Antibody edits against a Sphingomonas PqqD family protein

This site poses a problem of mixed chemistry. Its strands offer greasy side chains beside polar backbone groups, while a neighbouring helix carries acidic residues, so a binder must cover nonpolar surface without stranding groups that need hydrogen bonds. The target is a PqqD family protein from Sphingomonas, possibly one domain of it, and the binder is an antibody Fv. All structures and outcomes here are computer predictions, not measurements.

Target: MEHVEASKLMVRRGAGLIEAEVDGEMVGLHIQNGTCYSFNSTAAAIWKLVEDEKTLAEICAVLSDDFEIEADECEADVRVLLDDLASDGLVVLSAA

Starting design: VH: EVQLLESGPELVRLGASVKVSCKASGYTNTLFLDYWVKQSHGKSLEWIGYIFDPMKYTSYNQKFKGKATLTVDKSSSTAFMHLNSLTSEDSAVYYCARQLGKNVGRARYRYWGQGTSVTVSS VL: DIVMTQAAPSVPVTPGESVSISCRSSKSLNNEDSPTHLYWFLQRPGQSPQLLIYRMSRRASGVPDRFSGSGSGTAFTLRISKVEAEDVGVYYCMQTFEGPHTFGGGTKLDVK

Co-folded model of the target and the binder:
């Protein structure tokens, strides 16, 4: 997926996560595989954005504005984070 | 260094109840997922279920629904397993194990208690 | 429930030799883009289980590099190179893909 253009890389939530806020931080439990996760502020923002499926380009547009960072730097950081989230099944990546 | 300490051995009568505790020390993060596992003498391990603090969310192996009840006391980092209506088939060593902390993708079952022997006598 | 099968109840080995322990699952332990949810444990005599391998091939912290895990499909292998006397015990595979988490029946490593 890392070779897919940002406008064509689709991101949606994985199934089976329930979430809560604890001390200002987002935490999740994947009920089927019995694993807990905590989200940093960026991961939490991405999770909220992909309540409906989004492209990487759409995610980066929102995050670069919200965090006032360069578009290229945002895309590189977000790709790394999405790979981490996908590896645990928290998001699903697909090519459009 | 994180350690899980379970309560000591229990000798109990048929039909009674027992409560096994699992207390963590050596860490500052109170967010945890606590698993319970049964090992009958000379046999493999059976998963009982888990409890997720902070949500108090529980999931049970269907085999142990109605037999085991999992609870937590967050203030002391202690998880509990209550076994009711004990029979000789409940005689076993019971382990707790935990996922601790906030790290995505971290190994589960890294930390284990020393085991609690429960012996059910007539 | 996912059935985990360790066909060999014991494997004899001489210290210094290499050995492989097999495990098979009744279904796939991953989705397309997720890691394989397979764990390996060692239970030494009189001790609690010790995590060796998670996600099929990743060594837990403090586990010597003579331990390695691999697999394909529903077949998985724990390899121990240069077996040492301290490696004696029962080895269990376990799936954590879905609840209930299930263990194999165990394979005793009979050292010498």
């Amino acid at each position: 997926m890392e070779h897919v253009e940002a406008s064509k890389l689709m991101v949606r939530r994985g199934a089976g996560l329930i979430e809560a806020e604890v001390d200002g931080e987002m935490v999740g439990l994947h009920i089927q595989n019995g694993t807990c996760y905590s989200f940093n502020s960026t991961a939490a923002a991405i999770w909220k954005l992909v309540e409906d499926e989004k492209t990487l380009a759409e995610i980066c547009a929102v995050l670069s504005d919200d965090f006032e960072i360069e578009a290229d730097e945002c895309e590189a950081d977000v790709r790394v984070l999405l790979d981490d989230l996908a590896s645990d099944g928290l998001v699903v990546l697909s090519a459009a | 260094e994180v350690q899980l300490l379970e309560s000591g051995p229990e000798l109990v009568r048929l039909g009674a109840s027992v409560k096994v505790s699992c207390k963590a020390s050596g860490y500052t993060n109170t967010l945890f997922l606590d698993y319970w596992v049964k090992q009958s003498h000379g046999k493999s391990l059976e998963w009982i279920g888990y409890i997720f603090d902070p949500m108090k969310y529980t999931s049970y192996n269907q085999k142990f629904k109605g037999k085991a009840t999992l609870t937590v006391d967050k203030s002391s980092s202690t998880a509990f397993m209550h076994l009711n209506s004990l029979t000789s088939e409940d005689s076993a060593v019971y382990y707790c194990a935990r996922q601790l902390g906030k790290n995505v993708g971290r190994a589960r079952y890294r930390y284990w208690g020393q085991g609690t022997s429960v012996t059910v006598s007539s | 429930d996912i059935v985990m099968t360790q066909a060999a109840p014991s494997v004899p080995v001489t210290p210094g030799e290499s050995v492989s322990i097999s495990c098979r699952s009744s279904k796939s332990l991953n989705n397309e883009d997720s890691p394989t949810h397979l764990y390996w444990f060692l239970q030494r005599p009189g001790q609690s289980p010790q995590l060796l391998i998670y996600r099929m091939s990743r060594r837990a912290s403090g586990v010597p590099d003579r331990f390695s895990g691999s697999g394909s499909g529903t077949a998985f292998t724990l390899r121990i190179s240069k077996v040492e006397a301290e490696d004696v015990g029962v080895y269990y595979c376990m799936q954590t893909f879905e609840g209930p988490h299930t263990f194999g029946g165990g394979t005793k490593l009979d050292v010498k």

Numbering runs sequentially along each chain. Binder residues are marked VH or VL; unmarked residues are the target's. Each variant is compared with the running best, initially the starting design.

1. VL p.Asp33Asn (CDR-L1) and VL p.Thr96Gln (CDR-L3) come together. The aspartate only grazes Ala86 and Ser87, and the threonine Asn33. Are they predicted to help binding, hinder it, or neither? They help, and both are carried forward. VL Asn33 hydrogen-bonds to the Leu93 backbone, and VL Gln96 to Thr35 and the backbones of Asn33 and Gly34. VH Arg108 trades its hydrogen bonds in that region for a salt bridge with Asp88. Amides both donate and accept hydrogen bonds, which probably suits exposed backbone, though neither edit is tested alone.

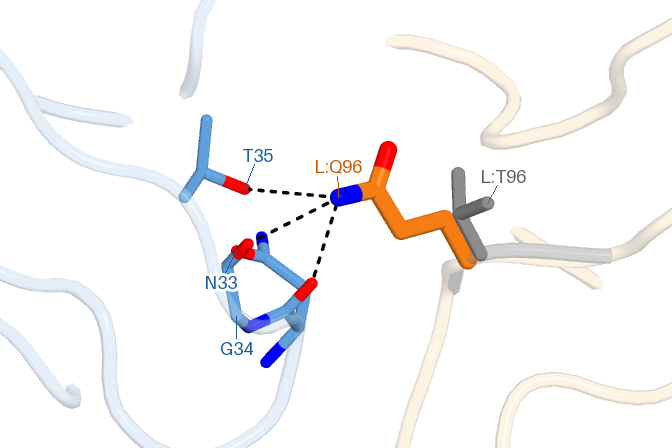
VL p.Thr96Gln beside Asn33, Gly34 and Thr35, with the old side chain gray, the new one orange and target residues blue. In every panel, a dashed line is a polar contact in that particular model; only those that persist from model to model count as bonds in the text.

2. VH p.Leu33Tyr replaces a CDR-H1 leucine lying against Thr35 and Cys36. Would you expect a stronger or weaker binder? Far weaker, by prediction. No reliable binding arrangement emerges; the ring may be too bulky for this spot against the strand.

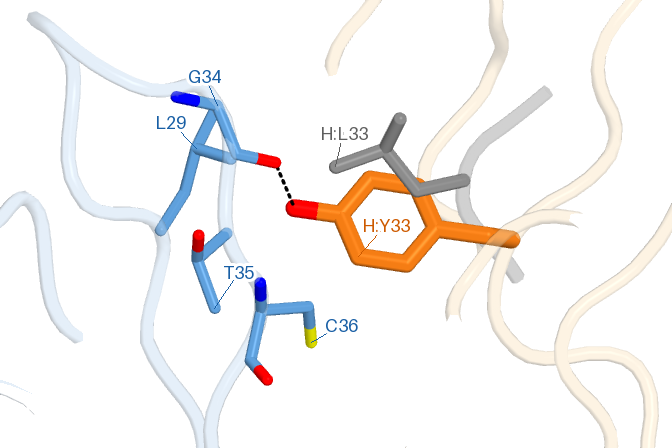
VH p.Leu33Tyr with Leu29, Gly34, Thr35 and Cys36.

3. Assume VH p.Tyr50Phe, VH p.Phe52Leu and VL p.Phe97Trp are introduced. In CDR-H2, the tyrosine covers Leu29 and Gly34 and hydrogen-bonds to the Ile31 backbone, while the phenylalanine covers Leu29 and Cys36. VL Phe97, in CDR-L3, brushes Gln32 and Asn33. Is binding predicted to drop? Yes, steeply, with no dependable placement on the target. The lost hydroxyl, the lost ring and the bulkier tryptophan are all possible causes.

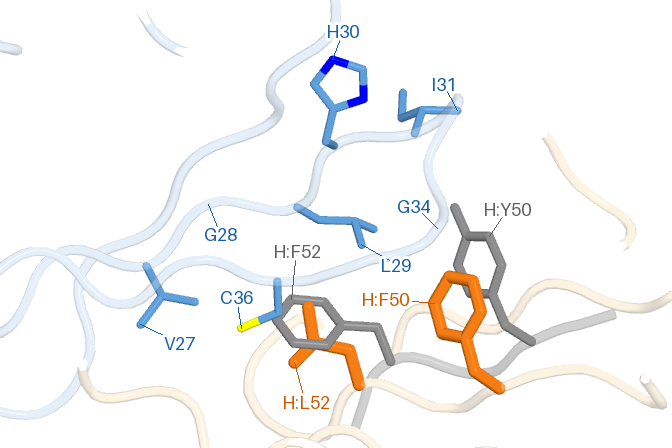
VH p.Tyr50Phe and VH p.Phe52Leu near Val27, Leu29, Ile31, Gly34 and Cys36.

4. VH p.Tyr50Arg alone changes the tyrosine that meets Leu29, Ile31 and Gly34. What is your verdict: help, hindrance or neither? A large predicted hindrance, leaving the complex uncertain. Arginine can donate hydrogen bonds, but a flexible, charged chain probably substitutes poorly for a ring that both covers leucine and positions a hydroxyl.

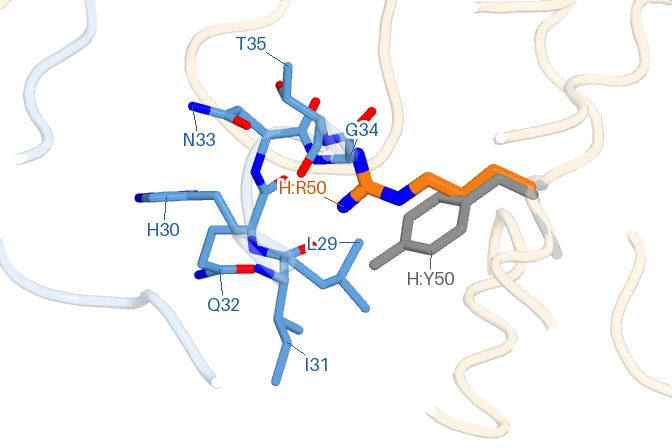
VH p.Tyr50Arg laid onto the earlier design's pose, beside target residues Leu29 through Thr35.

5. VH p.Phe52Tyr adds a hydroxyl to the ring resting on Leu29 and Cys36. Is the modelled binder stronger or weaker? Neither; it is comparable, and the running best stands. Tyrosine keeps both contacts, suggesting that the ring does the work and the hydroxyl is merely tolerated.

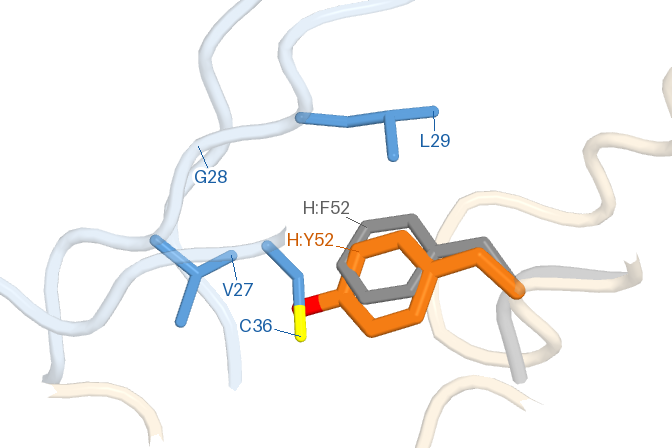
VH p.Phe52Tyr with Val27, Gly28, Leu29 and Cys36.

6. Suppose VH p.Leu33Val is paired with VL p.His37Phe. The leucine contacts Thr35 and Cys36; the CDR-L1 histidine skims Asn33. Is binding predicted to fall? Yes, it falls. Valine retains only Cys36, phenylalanine still just skims Asn33, and VL Gln96 loses its bond to Gly34. Valine's shorter reach is a plausible cause, but the partner edit may contribute.

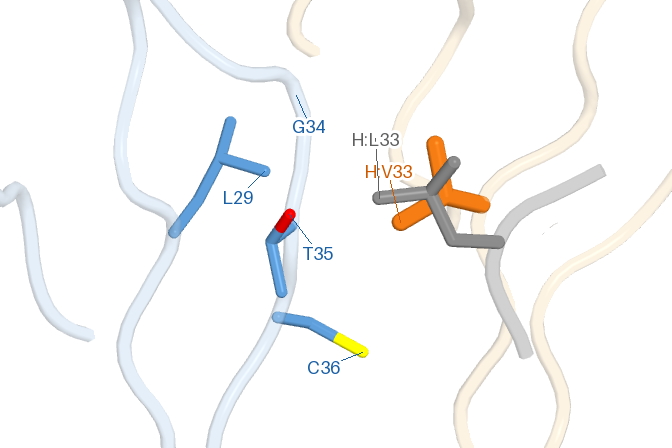
VH p.Leu33Val with Leu29, Gly34, Thr35 and Cys36.

7. VH p.Leu33Ser changes the same leucine on Thr35 and Cys36, while VL p.Gln96Thr reverts the glutamine bonded to Asn33, Gly34 and Thr35. Help, hindrance or neither? A severe hindrance in the prediction, with no convincing complex. Nonpolar bulk and hydrogen-bonding reach are removed together, so either or both could be responsible.

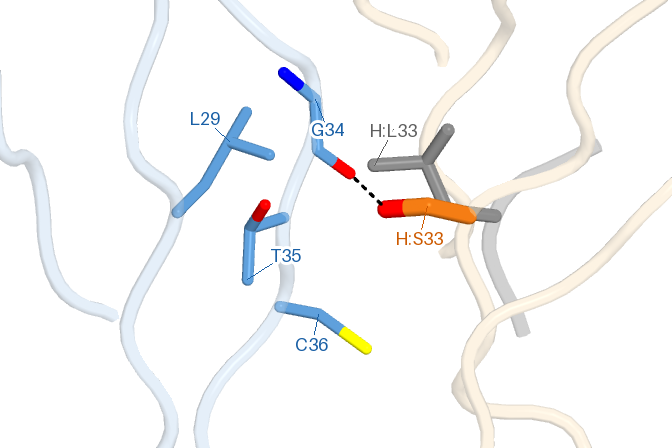
VH p.Leu33Ser with Leu29, Gly34, Thr35 and Cys36.

8. VH p.Met55Leu changes a CDR-H2 residue lying along Ile18, Glu19 and Ala20. With it, VH p.Arg108Ile changes a CDR-H3 residue that contacts Thr35 and pairs with Asp88. Would predicted binding be stronger or weaker? About the same, and neither edit is kept. Leucine still covers Ile18 and Ala20, while isoleucine only grazes Gly34 and Thr35. The salt bridge seems dispensable, unless other changes offset its loss.

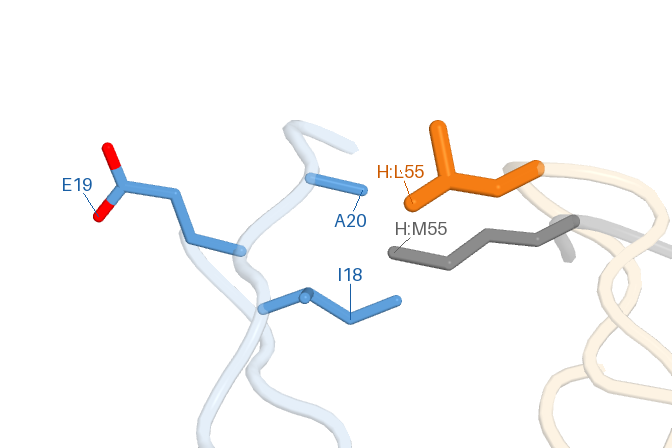
VH p.Met55Leu with Ile18, Glu19 and Ala20.

9. Assume VH p.Tyr57Asp replaces the CDR-H2 ring resting on Leu29 and Ile31. Is binding predicted to drop? Yes, sharply, and the antibody finds no trustworthy position. A short carboxylate presumably cannot cover these greasy side chains and is costly to bury.

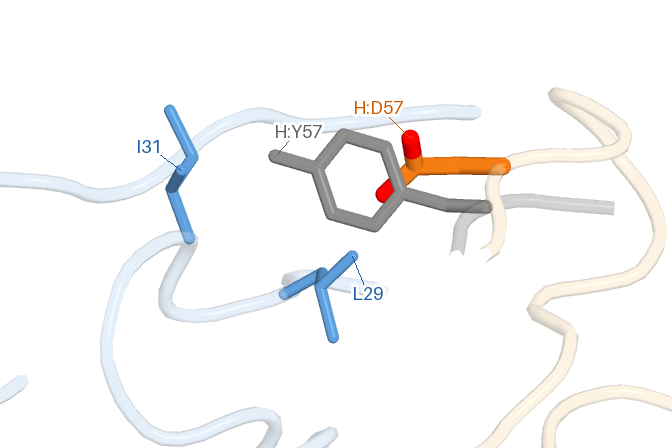
VH p.Tyr57Asp with Leu29 and Ile31.

10. VH p.Tyr57Trp puts a larger aromatic in place of that tyrosine on Leu29 and Ile31. Does it help, hinder or do neither? It is predicted to hinder greatly, again without a reliable complex. Together with the aspartate result, this suggests that tyrosine's size and shape matter, beyond its ability to cover nonpolar surface.

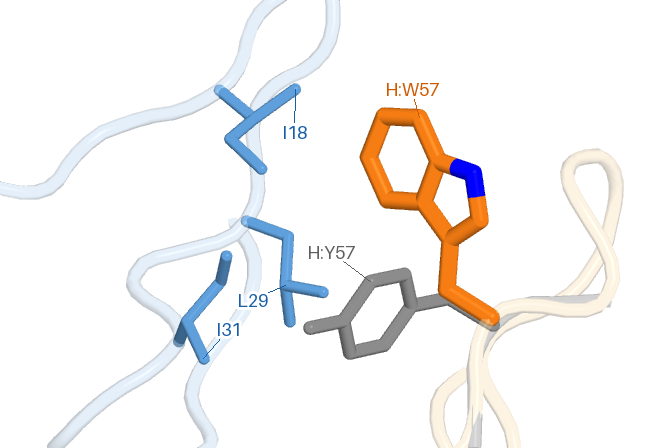
VH p.Tyr57Trp with Ile18, Leu29 and Ile31.

11. VH p.Gly101Ala adds a methyl group to a CDR-H3 position with no lasting target contact. Do you expect a stronger or weaker binder? Stronger, as computed, and it becomes the running best. Alanine lightly touches Cys36, Tyr37 and Ser38, and VH Val104 gains contact with Leu90. The methyl may fill a small gap or restrain the loop.

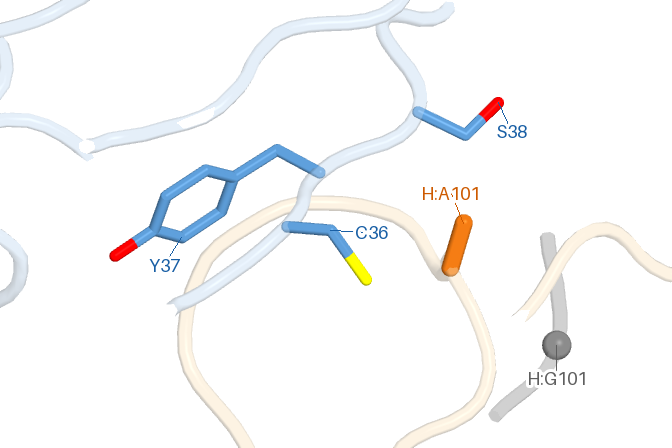
VH p.Gly101Ala with Cys36, Tyr37 and Ser38, the old binder laid onto the new pose.

12. Suppose VH p.Asn103Glu replaces a CDR-H3 asparagine that brushes Ser38 and Asn40. Is binding predicted to drop? No, it rises, and the edit is carried forward. Glutamate makes no steady target contact, so its own contacts do not explain the gain. The effect may be indirect: VH Leu31 regains Val27 and VH Gln99 bonds to the Gly34 backbone, although VH Leu33 loses Thr35.

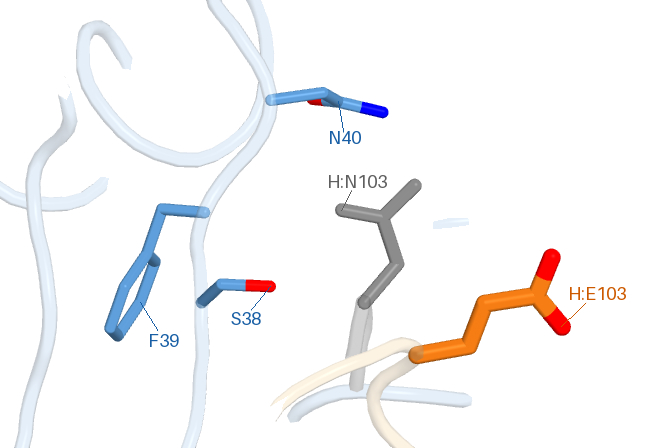
VH p.Asn103Glu with Ser38, Phe39 and Asn40.

13. VH p.Lys102Thr changes a CDR-H3 residue whose backbone hydrogen-bonds to Ser38. Would you call it a help, a hindrance or neither? A predicted hindrance, so lysine stays. Threonine only just reaches Ser38, and the hydrogen bond is gone. Branching next to the backbone may disturb the loop's shape, and losing a positive charge near an acidic target may also matter.

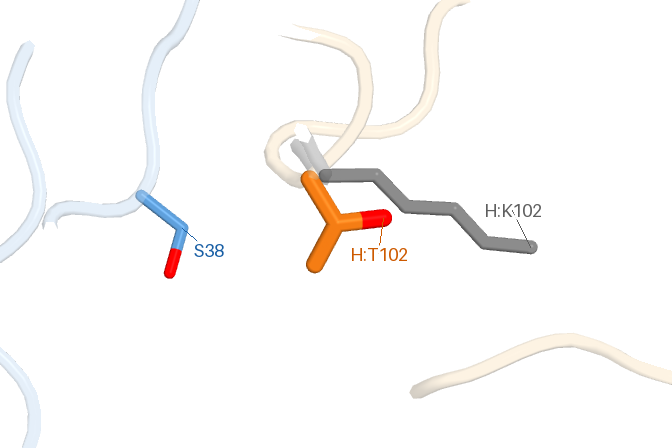
VH p.Lys102Thr beside Ser38.

14. VL p.Arg55Ser shortens a CDR-L2 residue that bonds to the Ser87 backbone and forms a salt bridge with Asp88. Is the modelled binder stronger or weaker? Neither, really, and the running best is unchanged. Serine has no persistent target contact. The charge pair may be worth little because water competes for both partners.

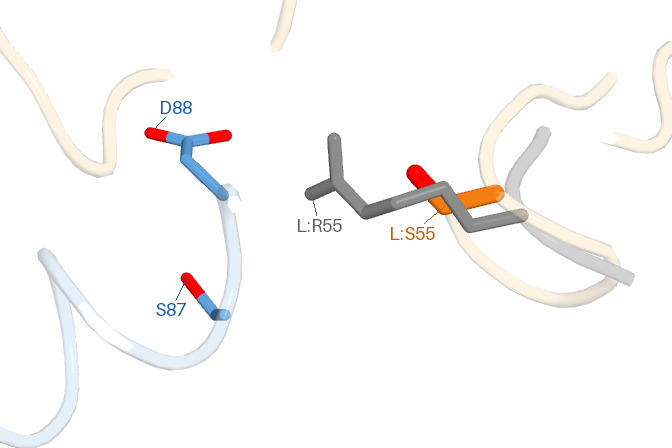
VL p.Arg55Ser with Ser87 and Asp88.

15. Assume VH p.Val104Pro, VL p.Pro35Tyr and VL p.His101Phe are introduced. The CDR-H3 valine contacts Tyr37, Leu85 and Leu90; the CDR-L1 proline meets Asp88 and Gly89; the CDR-L3 histidine touches Asn33 and bonds to the Gln32 backbone. Is binding predicted to drop? No, it improves, and all three are kept. VH Pro104 nestles against Phe39, Ala43 and Leu85. VL Tyr35 covers Ala86 and Ser87 and hydrogen-bonds to Asp83, while VL Phe101 lies across Gln32, Asn33 and Gly34. VH Lys102 gains a backbone pairing with Cys36 and a salt bridge with Asp84. A better-seated CDR-H3 and broader ring contacts probably contribute, but no edit can be credited alone.

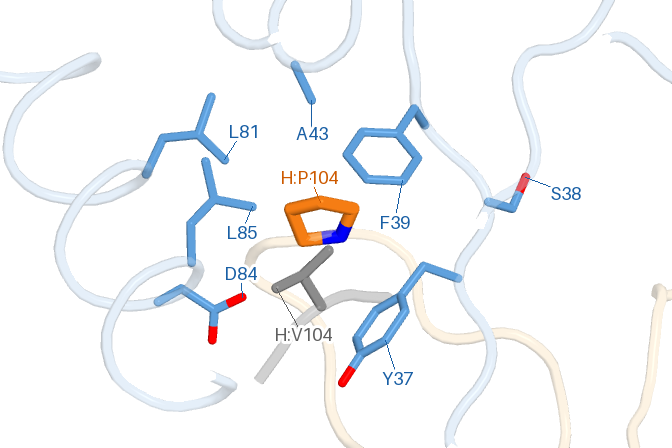
VH p.Val104Pro with Tyr37, Phe39, Ala43, Leu81, Asp84 and Leu85.

Variant 15 is the overall best, with a confidently modelled interface and far better predicted binding than the start. It carries VH p.Gly101Ala, p.Asn103Glu and p.Val104Pro, with VL p.Asp33Asn, p.Pro35Tyr, p.Thr96Gln and p.His101Phe.

Final design: VH: EVQLLESGPELVRLGASVKVSCKASGYTNTLFLDYWVKQSHGKSLEWIGYIFDPMKYTSYNQKFKGKATLTVDKSSSTAFMHLNSLTSEDSAVYYCARQLAKEPGRARYRYWGQGTSVTVSS VL: DIVMTQAAPSVPVTPGESVSISCRSSKSLNNENSYTHLYWFLQRPGQSPQLLIYRMSRRASGVPDRFSGSGSGTAFTLRISKVEAEDVGVYYCMQQFEGPFTFGGGTKLDVK

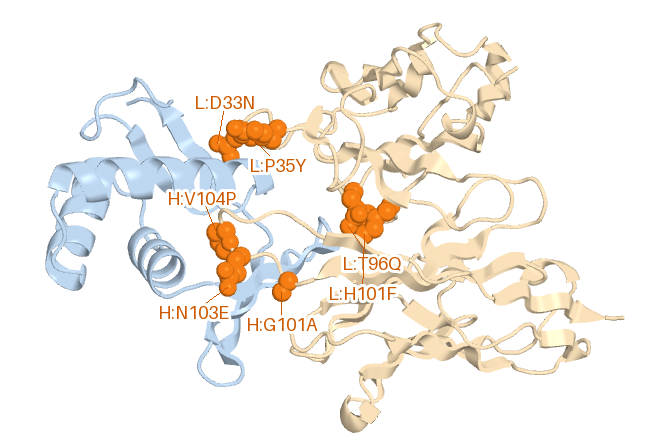
The whole final complex, with the target pale blue, the binder pale orange and side chains that differ from the start as orange spheres.

The predictions favor a closely fitted nonpolar core over Leu29, Ile31 and Cys36: leucine at VH 33, tyrosines at VH 50 and 57, and phenylalanine or tyrosine at VH 52. Along Cys36 to Ser38, they favor alanine at VH 101 and lysine at VH 102, followed by glutamate at VH 103 for reasons that remain unclear.

With support only from combined edits, they also favor amides at VL 33 and 96 for exposed backbone, proline at VH 104 against Phe39 and Leu85, tyrosine at VL 35 on the helix, and phenylalanine at VL 101 over the Gln32 loop. Salt bridges from VL 55 and VH 108 to Asp88 each appear optional. What they disfavor is charge at VH 50 or 57, larger side chains at VH 33 or 57, threonine at VH 102 and, less certainly, smaller residues at VH 33.